# Questions at a Helical Face of a Blue Light Sensor Protein

What does the binder cover? The target is a blue light sensor protein from Variovorax, and the sequence shown may be one domain of it. The covered surface centers on two target helices. One runs past Arg99, Leu100, Ile103, Phe104 and Phe107, the other past Glu122, Thr126, Ala129, Leu130 and Trp136. Strand residues such as Leu42 and the loop from Ala108 to Leu115 lie alongside. Much of this face is greasy and aromatic, but charged residues such as Glu101 and Glu122 interrupt it.

How are the answers known? They are modelled, not measured: computation supplies both the structures and the verdicts on whether a mutation strengthens, weakens or preserves binding.

The target's sequence: MLVRLIYTSRAPSPHPNDLSNILHTSRTMNPRFGITGALCFLDGAYMQYLEGEEPEVRALYAAIERDERHQSPRLLELTRIQVRFFPAWSMALLKWDERLETIFQGFATGQALDLYETPEQEAAVTFRALARTPNWRAA

The binder is a 64-residue minibinder with four helices, and its first helix supplies many of the contacts. In the starting model, binder Phe7, Leu8 and Phe11 pack against the target's helices, while Arg4 forms a salt bridge with target Glu101. This design is the first incumbent, the design each mutation is compared with until another replaces it.

The starting binder: SISRGEFLKLFSIALEAYRQGASDEEIKAALKKEPYLIEKLAEVSGMTVEQALDKMIKVVKEYD

In silico complex, binder last:
């Protein structure tokens, strides 16, 4: 049964290579388990979208819960889907760049939610919106 | 408060319409098809709905 899983977590340290290592591991291992998805990183918080067969997706999330690079993982969504949103990507990097942040802060200064605090109901909306921006594939 | 995803939904509507050659009024009409989100954006930013629409169009043109 095809599912999507969305979670947030906190990065435990300011190590500059943790993002690159997570991406490398995902891009190497995800094809072996038929998993596709995307990752967003902002201000020490990760948000990740995983899709694939439910047993494989659940097994990956269980491994993430044990991974030192993901502190306090918060499961936001696990639901059945009909079609993959990221079918061509073992792990896309969705970049919330300085231009988007400047524009967003011009509207929402001091009222913005932390990425880790994303409400469950808005998790999938966030990823669909990020995938529509022109910059998500450049990372 | 407003999430980055809610903001991006509005931004993407405006950007796609702009890239397709829509006029300012056509872009505003497209944004008004999400009245709950545009009202939330206006409230969070301390603007009227018309001010928020005008600013969205401005920033989309500068972004593209």
């Amino acid at each position: 049964m095809l599912v999507r899983l969305i979670y947030t977590s906190r990065a435990p340290s300011p190590h500059p290579n943790d993002l690159s290592n997570i991406l490398h591991t995902s891009r190497t291992m995800n094809p072996r388990f038929g998993i596709t998805g995307a990752l967003c990183f902002l201000d020490g918080a990760y948000m990740q979208y995983l899709e694939g067969e439910e047993p494989e997706v659940r097994a990956l999330y269980a491994a993430i819960e044990r991974d030192e690079r993901h502190q306090s993982p918060r499961l936001l969504e696990l639901t059945r889907i009909q079609v993959r949103f990221f079918p061509a990507w073992s792990m896309a990097l969705l970049k919330w760049d300085e231009r988007l942040e400047t524009i967003f802060q011009g509207f929402a200064t001091g009222q913005a939610l932390d990425l880790y605090e994303t409400p469950e109901q808005e998790a999938a909306v966030t990823f669909r919106a990020l995938a529509r921006t022109p910059n998500w594939r450049a990372a | 408060s407003i999430s980055r995803g809610e903001f991006l939904k509005l931004f993407s509507i405006a950007l796609e319409a702009y890239r397709q050659g829509a006029s300012d009024e056509e872009i505003k009409a497209a944004l008004k098809k999400e009245p709950y989100l545009i009202e939330k954006l206006a409230e969070v930013s301390g603007m009227t709905v018309e001010q928020a629409l005008d600013k969205m169009i401005k920033v989309v043109k500068e972004y593209d």

## 1. V44A

What happens when Val44, on the binder's helix 3, becomes alanine? The valine packs on target Ala108, in the loop after the Phe107 helix. Alanine is also nonpolar, but smaller.

Prediction: the mutation is computed to be unfavorable, and the incumbent stays. The model does not place the variant reliably, so its new contacts cannot be read. A likely reason is that alanine offers less greasy surface to the loop.

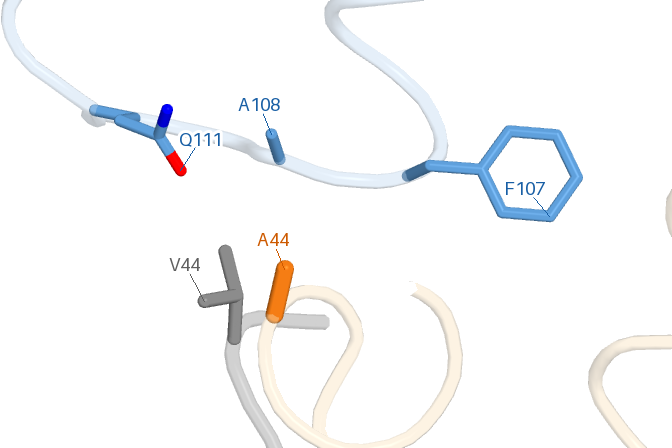
V44A, with the old side chain in gray, the new one in orange and target residues Phe107, Ala108 and Gln111 in blue. Dashes in these pictures mark polar contacts in a single prediction; a bond that most other predictions lack is treated as absent in the text.

## 2. L41Q

Can a polar side chain stand in for Leu41? This helix 3 residue packs on target Phe107, and glutamine is similar in length but carries an amide.

Prediction: predicted affinity decreases, so Leu41 remains. No dependable arrangement emerges for Gln41. The loss probably reflects polarity, since an amide suits an aromatic neighbor less well than a greasy chain does.

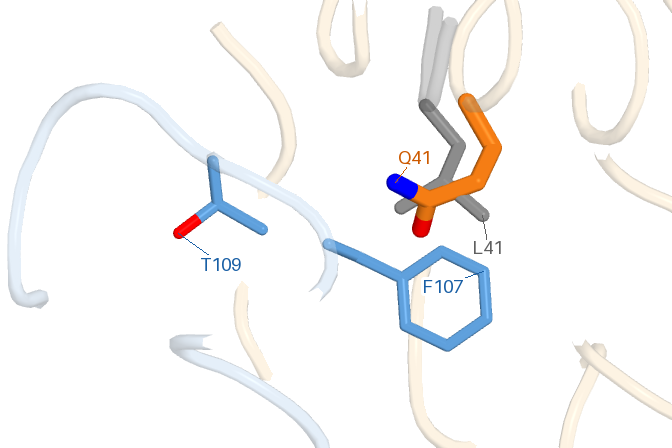
L41Q beside target residues Phe107 and Thr109.

## 3. G5I/R19Y/L41F

What if three positions gain bulk or aromatic character together? Gly5, on helix 1, sits loosely by target Val125 and Thr126. Arg19, near the end of that helix, only grazes Pro134, while Leu41 packs on Phe107.

Prediction: the combination is computed to be unfavorable, and none of it is carried forward. The modelled pose is too uncertain to show what the new side chains touch. Added bulk may fit poorly somewhere, but the round cannot say which mutation is responsible.

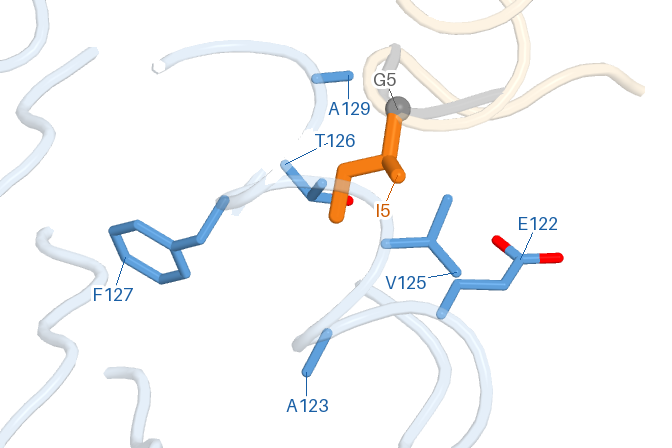
G5I, with the variant laid onto the earlier design's pose, near target residues Glu122, Ala123, Val125, Thr126, Phe127 and Ala129.

## 4. K55Q

Does Lys55 need its charge? On helix 4, its side chain hydrogen-bonds to the backbone of target Gly106 and also packs on Phe107. Glutamine is polar but neutral.

Prediction: the mutation is predicted to be advantageous, and Gln55 enters the incumbent. Gln55 keeps the Phe107 packing but loses the bond to Gly106. Elsewhere, binder Ser1 and Ile2 gain contacts with Gln111, and Ile2 also reaches Ala108, while Phe11 loses Ile103. The local contacts alone do not explain the gain; the shifts at the binder's start may contribute.

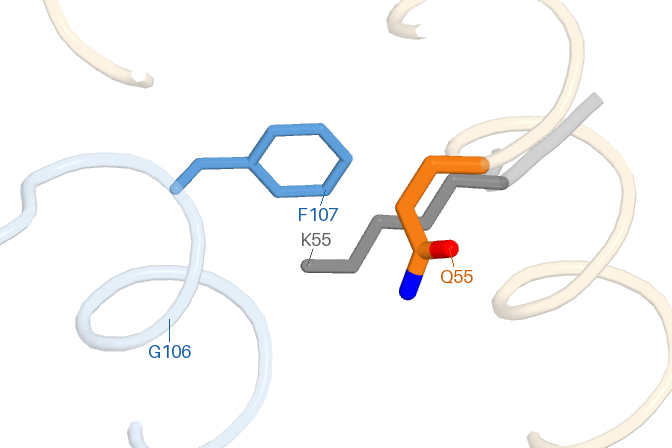
K55Q beside target residues Gly106 and Phe107.

## 5. G5I/K9T/V44A

With Gln55 in place, what do three mutations do together? Gly5 barely meets target Thr126, and Lys9, one helical turn later, has no lasting target contact. Val44 now packs on Ala108 and Gln111, and its backbone hydrogen-bonds to Thr109 and Gln111.

Prediction: predicted affinity increases by a large margin, and all three mutations join the incumbent. The binder shifts on the target. Ile5 now packs on Leu42, Leu115, Phe127 and Leu130, and Thr9 on Ala129 and Leu130. Ala44 keeps its backbone bonding to Thr109, while Arg4 adds a salt bridge with Asp43. New greasy contact around position 5 is a plausible source of the gain, but the round does not divide credit among the three.

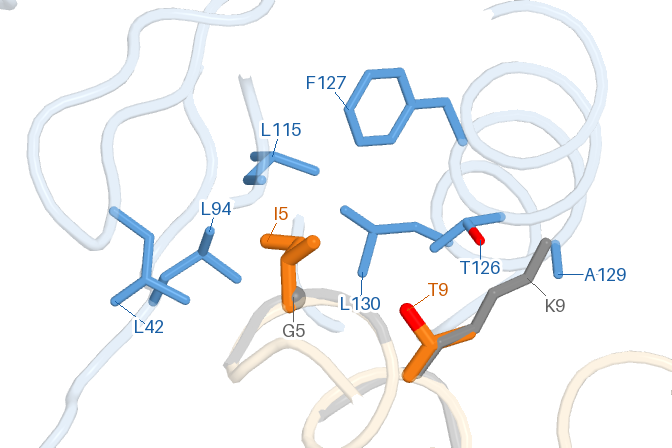
G5I/K9T, with the old binder laid onto the new pose, near target residues Leu42, Leu94, Leu115, Thr126, Phe127, Ala129 and Leu130.

## 6. E34D

Is one carbon of side-chain length important at position 34? Glu34 lies in a binder loop and packs on target Ala129. Aspartate keeps the negative charge on a shorter chain.

Prediction: the mutation is predicted to be strongly damaging, and Glu34 stays. The variant's placement is unsettled, leaving no trustworthy contacts to compare. As charge is unchanged, the shorter reach is the likeliest difference, though it hardly accounts for so large a drop.

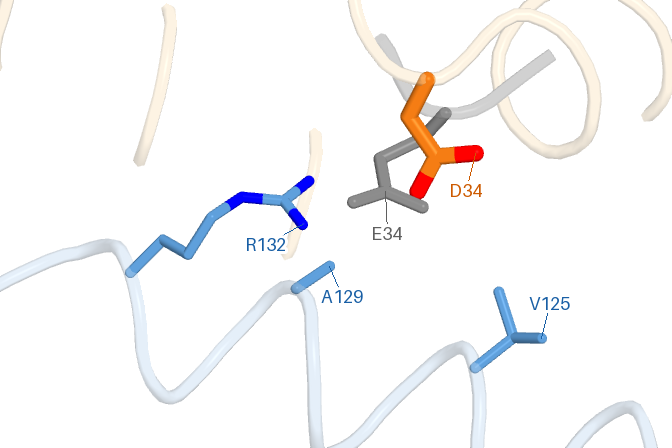
E34D near target residues Val125, Ala129 and Arg132.

## 7. E16D/M47W/M56R

How does the interface take three changes around its edges? Glu16, on helix 1, packs on target Pro134. Met47, in a loop, and Met56, on helix 4, both lie only loosely against Phe107.

Prediction: predicted affinity decreases sharply, and the incumbent is unchanged. The model gives no firm view of Asp16, Trp47 or Arg56 at the target. Placing a charge near Phe107 through M56R is one possible cost, but the three effects cannot be separated.

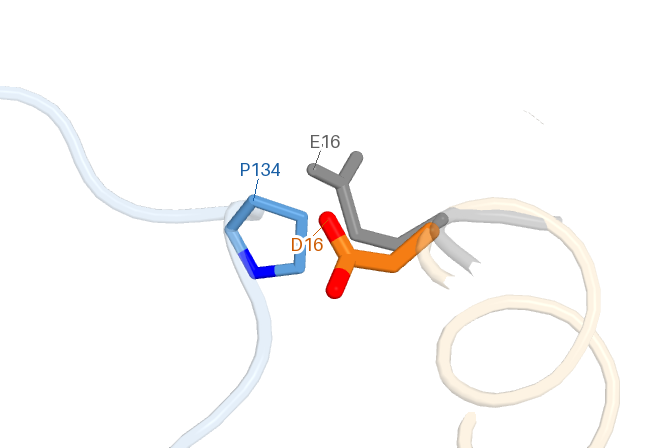
E16D, with the variant laid onto the earlier design's pose, near target residue Pro134.

## 8. F7M/K40E/Y63L

What if an aromatic, a charge and a tyrosine all change at once? Phe7, on helix 1, packs on target Trp96, Ile103, Phe104 and Phe107. Lys40, on helix 3, forms a salt bridge with Glu122. Tyr63, on helix 4, packs on Arg99 and Ile103, and its backbone hydrogen-bonds to Arg99.

Prediction: the combination is computed to be highly unfavorable, and all three original residues stay. The variant's contacts remain unresolved. K40E would put a negative charge where a positive one had paired with Glu122, a likely penalty, but the other mutations may matter as much.

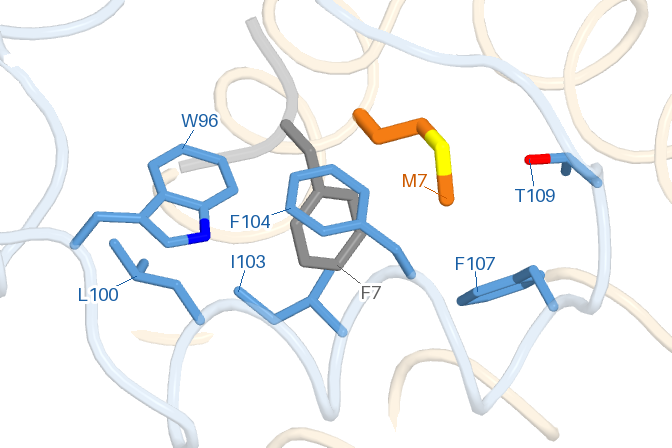
F7M near target residues Trp96, Leu100, Ile103, Phe104, Phe107 and Thr109.

## 9. I5V

Would a slightly smaller greasy residue serve at position 5? Ile5 packs on target Leu42, Leu115, Phe127 and Leu130, and valine is one carbon shorter.

Prediction: the mutation is predicted to be damaging, and Ile5 remains. Val5 still packs on Leu42, Leu115 and Leu130, but not on Phe127. Binder Ile2 also loses Phe104. The simplest inference is that valine fills this greasy site less completely.

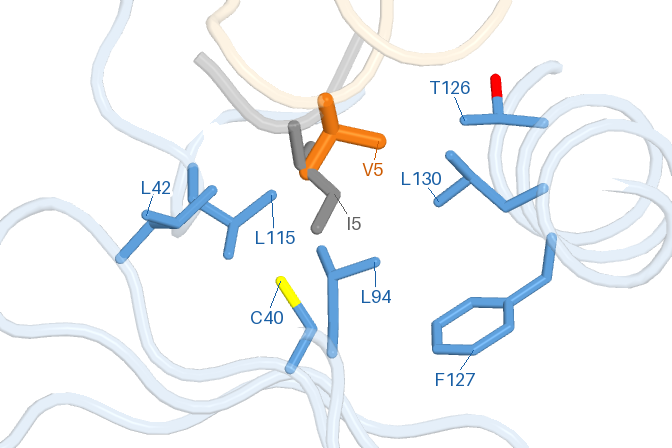
I5V near target residues Cys40, Leu42, Leu94, Leu115, Thr126, Phe127 and Leu130.

## 10. E6Q

What does removing a charge do at position 6? Glu6, on helix 1, packs on target Thr126 and lies close to Glu122, which carries the same negative charge. Glutamine is almost the same size but neutral.

Prediction: predicted affinity increases, and Gln6 becomes part of the incumbent. Gln6 now packs on Glu122 and hydrogen-bonds to it. Nearby, Ile5 gains Thr126 and loses Leu130, while Leu8 gains Leu100. Relief of repulsion between like charges probably helps.

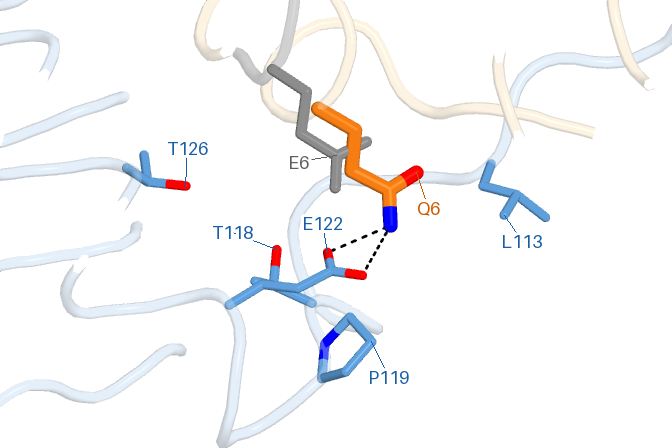
E6Q near target residues Leu113, Thr118, Pro119, Glu122 and Thr126.

## 11. S12T

Is there room for one more methyl group at position 12? Ser12, in the middle of helix 1, packs on target Ala129 and Thr133 and hydrogen-bonds to Trp136. Threonine keeps the hydroxyl.

Prediction: the mutation is computed to be strongly unfavorable, so Ser12 stays. Thr12 packs on Leu130 and Thr133, but its bond to Trp136 disappears. Binder Phe11 and Leu15 lose their packing on Trp136 too. The extra bulk probably disturbs a close fit around that tryptophan.

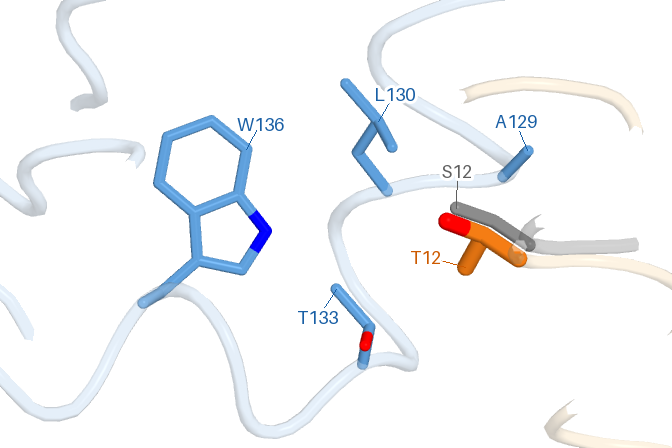
S12T near target residues Ala129, Leu130, Thr133 and Trp136.

## 12. A52M

Can a longer greasy side chain make more of position 52? Ala52, on helix 4, lies at the margin of contact with target Phe107.

Prediction: predicted affinity decreases, and Ala52 is retained. Met52 does pack on Phe107, and Tyr63 gains Leu100. Yet Ile5 loses Leu42, while Phe11 and Ser12 lose contacts with Trp136. The larger side chain may gain locally at the expense of the fit elsewhere.

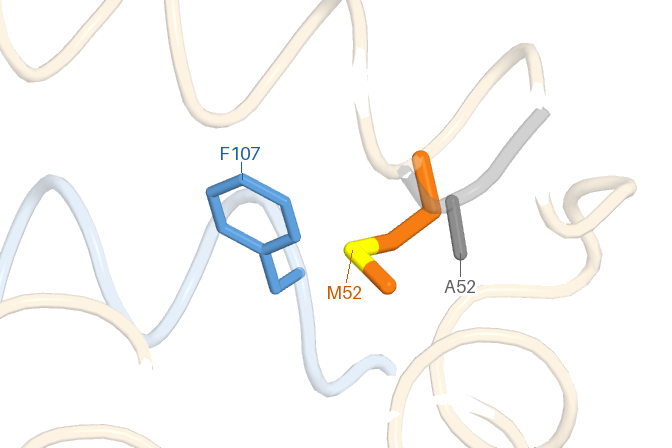
A52M beside target residue Phe107.

## 13. T9V/S12T/A29K

How do two small changes on helix 1 combine with a new charge on helix 2? Thr9 packs on target Val125 and Thr126 and hydrogen-bonds to Thr126. Ser12 packs on Ala129 and Thr133 and hydrogen-bonds to Trp136. Ala29 has no lasting target contact.

Prediction: the combination is predicted to be severely damaging, and the incumbent holds. Val9 packs on Ala129 instead, Thr12 keeps only Thr133, and Lys29 finds no steady partner. Both hydrogen bonds are lost. Valine cannot replace threonine's hydroxyl, which may add to the cost already seen for S12T alone, but this round does not isolate T9V or A29K.

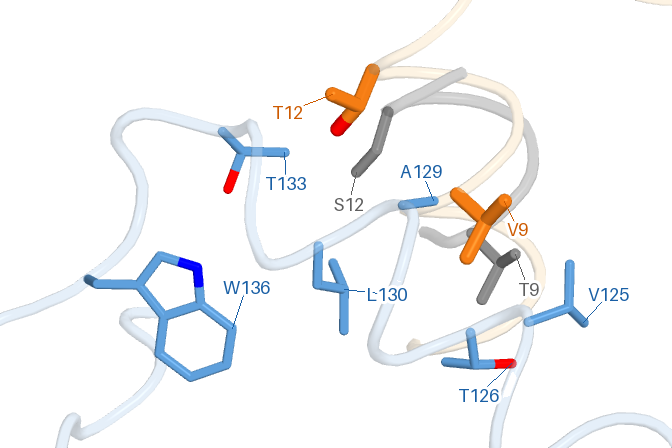
T9V/S12T near target residues Val125, Thr126, Ala129, Leu130, Thr133 and Trp136.

## 14. S12T/A44V/Q55K

What if positions 44 and 55 return to their starting residues while Ser12 becomes threonine? Ser12 packs on target Ala129 and Thr133 and hydrogen-bonds to Trp136. The backbone of Ala44 bonds with Thr109, and Gln55 packs on Phe107.

Prediction: predicted affinity falls steeply, and no mutation is adopted. Thr12 packs on Leu130 and Thr133 without its Trp136 bond. Val44 merely nears Phe107 and loses the backbone bonding to Thr109. Lys55 packs on Phe107 and regains its bond to the Gly106 backbone. Lost contact around Trp136 is a likely contributor, but A44V's share remains unknown.

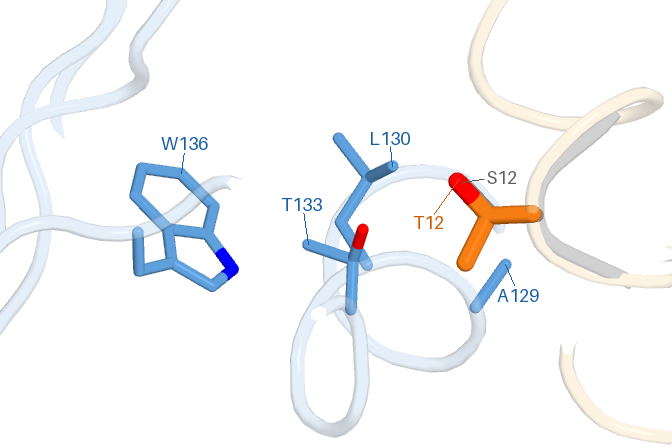
S12T near target residues Ala129, Leu130, Thr133 and Trp136.

## 15. F7L/F11Y/E34F

Do the aromatic positions on helix 1 accept substitutes? Phe7 packs on target Ile103, Phe104 and Phe107. Phe11 packs on Leu100, Ile103 and Trp136, while loop residue Glu34 packs on Val125.

Prediction: the combination is computed to be very unfavorable, and Phe7, Phe11 and Glu34 stay. The model offers no reliable contacts for the replacements. F7L removes an aromatic ring from a site rich in them, a plausible cost that this round cannot separate from the others.

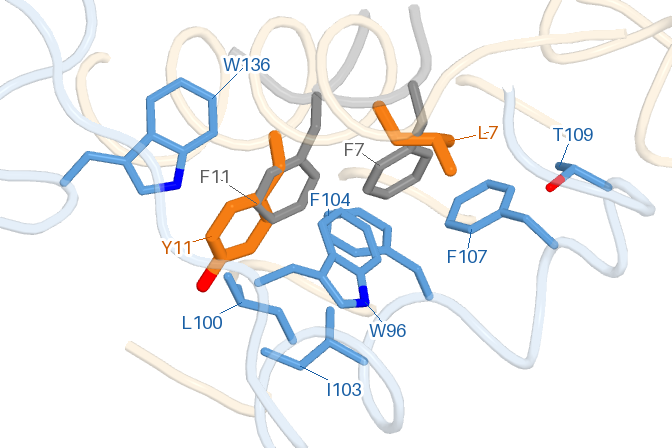
F7L/F11Y near target residues Trp96, Leu100, Ile103, Phe104, Phe107, Thr109 and Trp136.

## 16. Q55K

What does lysine do at position 55 when it returns alone? Gln55 packs on target Phe107.

Prediction: the mutation is predicted to be highly damaging, and Gln55 stays. Lys55 keeps the Phe107 packing and adds a side-chain bond to the Gly106 backbone. Meanwhile Ile5 trades Leu42 for Leu130, Leu8 loses Trp136 and Thr9 loses Val125. The extra local bond does not explain the drop; the weaker contacts on helix 1 might.

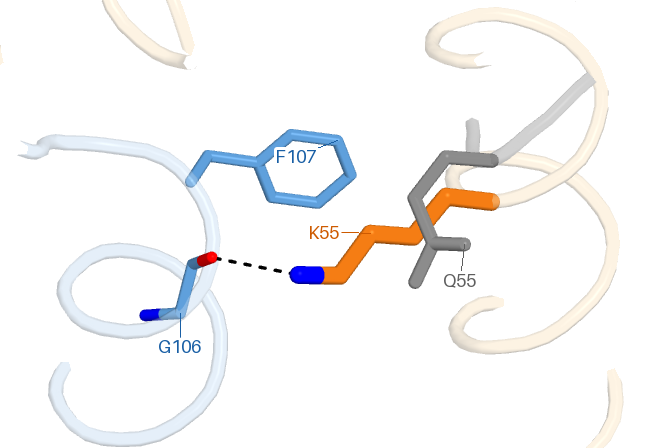
Q55K beside target residues Gly106 and Phe107.

## 17. Y63H

Can a smaller aromatic ring replace Tyr63? Near the end of helix 4, this residue packs on target Arg99, Ile103 and Trp136, and its backbone hydrogen-bonds to Arg99.

Prediction: the mutation is computed to be strongly unfavorable, and Tyr63 remains. His63 still packs on Arg99 and Ile103, but the Trp136 contact and the backbone bond vanish. At the binder's other end, Ser1 and Ile2 lose bonds to the Gln111 and Leu113 loop. The smaller, more polar ring probably covers this site less well.

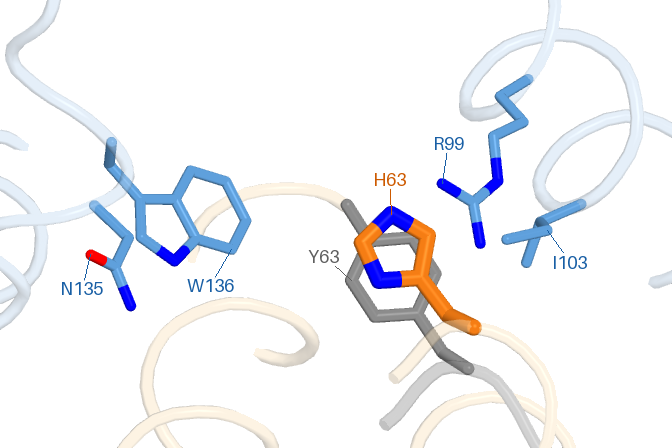
Y63H near target residues Arg99, Ile103, Asn135 and Trp136.

## Which design leads, and what does this target want?

The overall best is the incumbent carrying G5I/E6Q/K9T/V44A/K55Q, with a predicted affinity far above the start's.

The final binder: SISRIQFLTLFSIALEAYRQGASDEEIKAALKKEPYLIEKLAEASGMTVEQALDQMIKVVKEYD

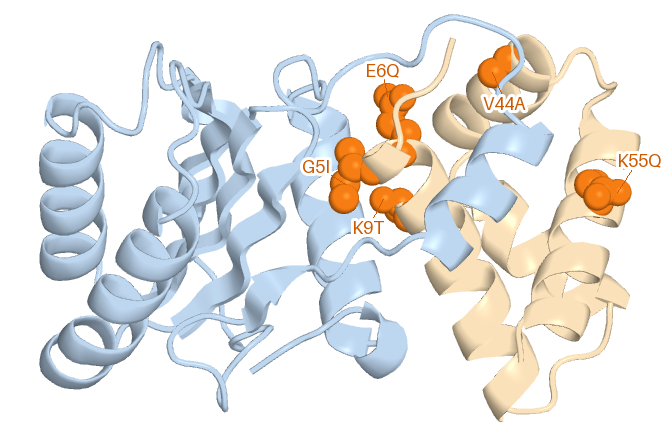
The whole final complex, with the target in pale blue, the binder in pale orange and the side chains that differ from the start as orange spheres.

What carries the interface? The predictions favor a greasy helix 1 with well-placed polar groups. Position 5 wants isoleucine rather than valine, facing Leu42 and Leu115. Phe7 and Phe11 pack among Leu100, Ile103, Phe104, Phe107 and Trp136; their replacements fail only in combinations, so the need for phenylalanine is likely, not isolated. Arg4, never varied, pairs with Asp43 and Glu101.

Where does polarity help? At position 6, neutral glutamine is favored over glutamate beside Glu122. Ser12 suits the site by Trp136 better than threonine does. Thr9 belongs to a favorable combination, but its own share is unknown.

What do the other helices need? Leu41 is favored over glutamine against Phe107, Ala52 over methionine, and Tyr63 over histidine by Arg99 and Trp136. Gln55 is favored over lysine both times that exchange is tried alone, even though lysine gains a bond. In the loop, Glu34 is favored over aspartate for reasons the contacts leave open. Position 44 is unsettled: alanine is unfavorable alone in the starting design, yet part of the later favorable combination.

What should a designer avoid? The predictions advise against negative charge beside Glu122, added bulk near Trp136, and judging a mutation by one new local contact when the rest of the interface may shift.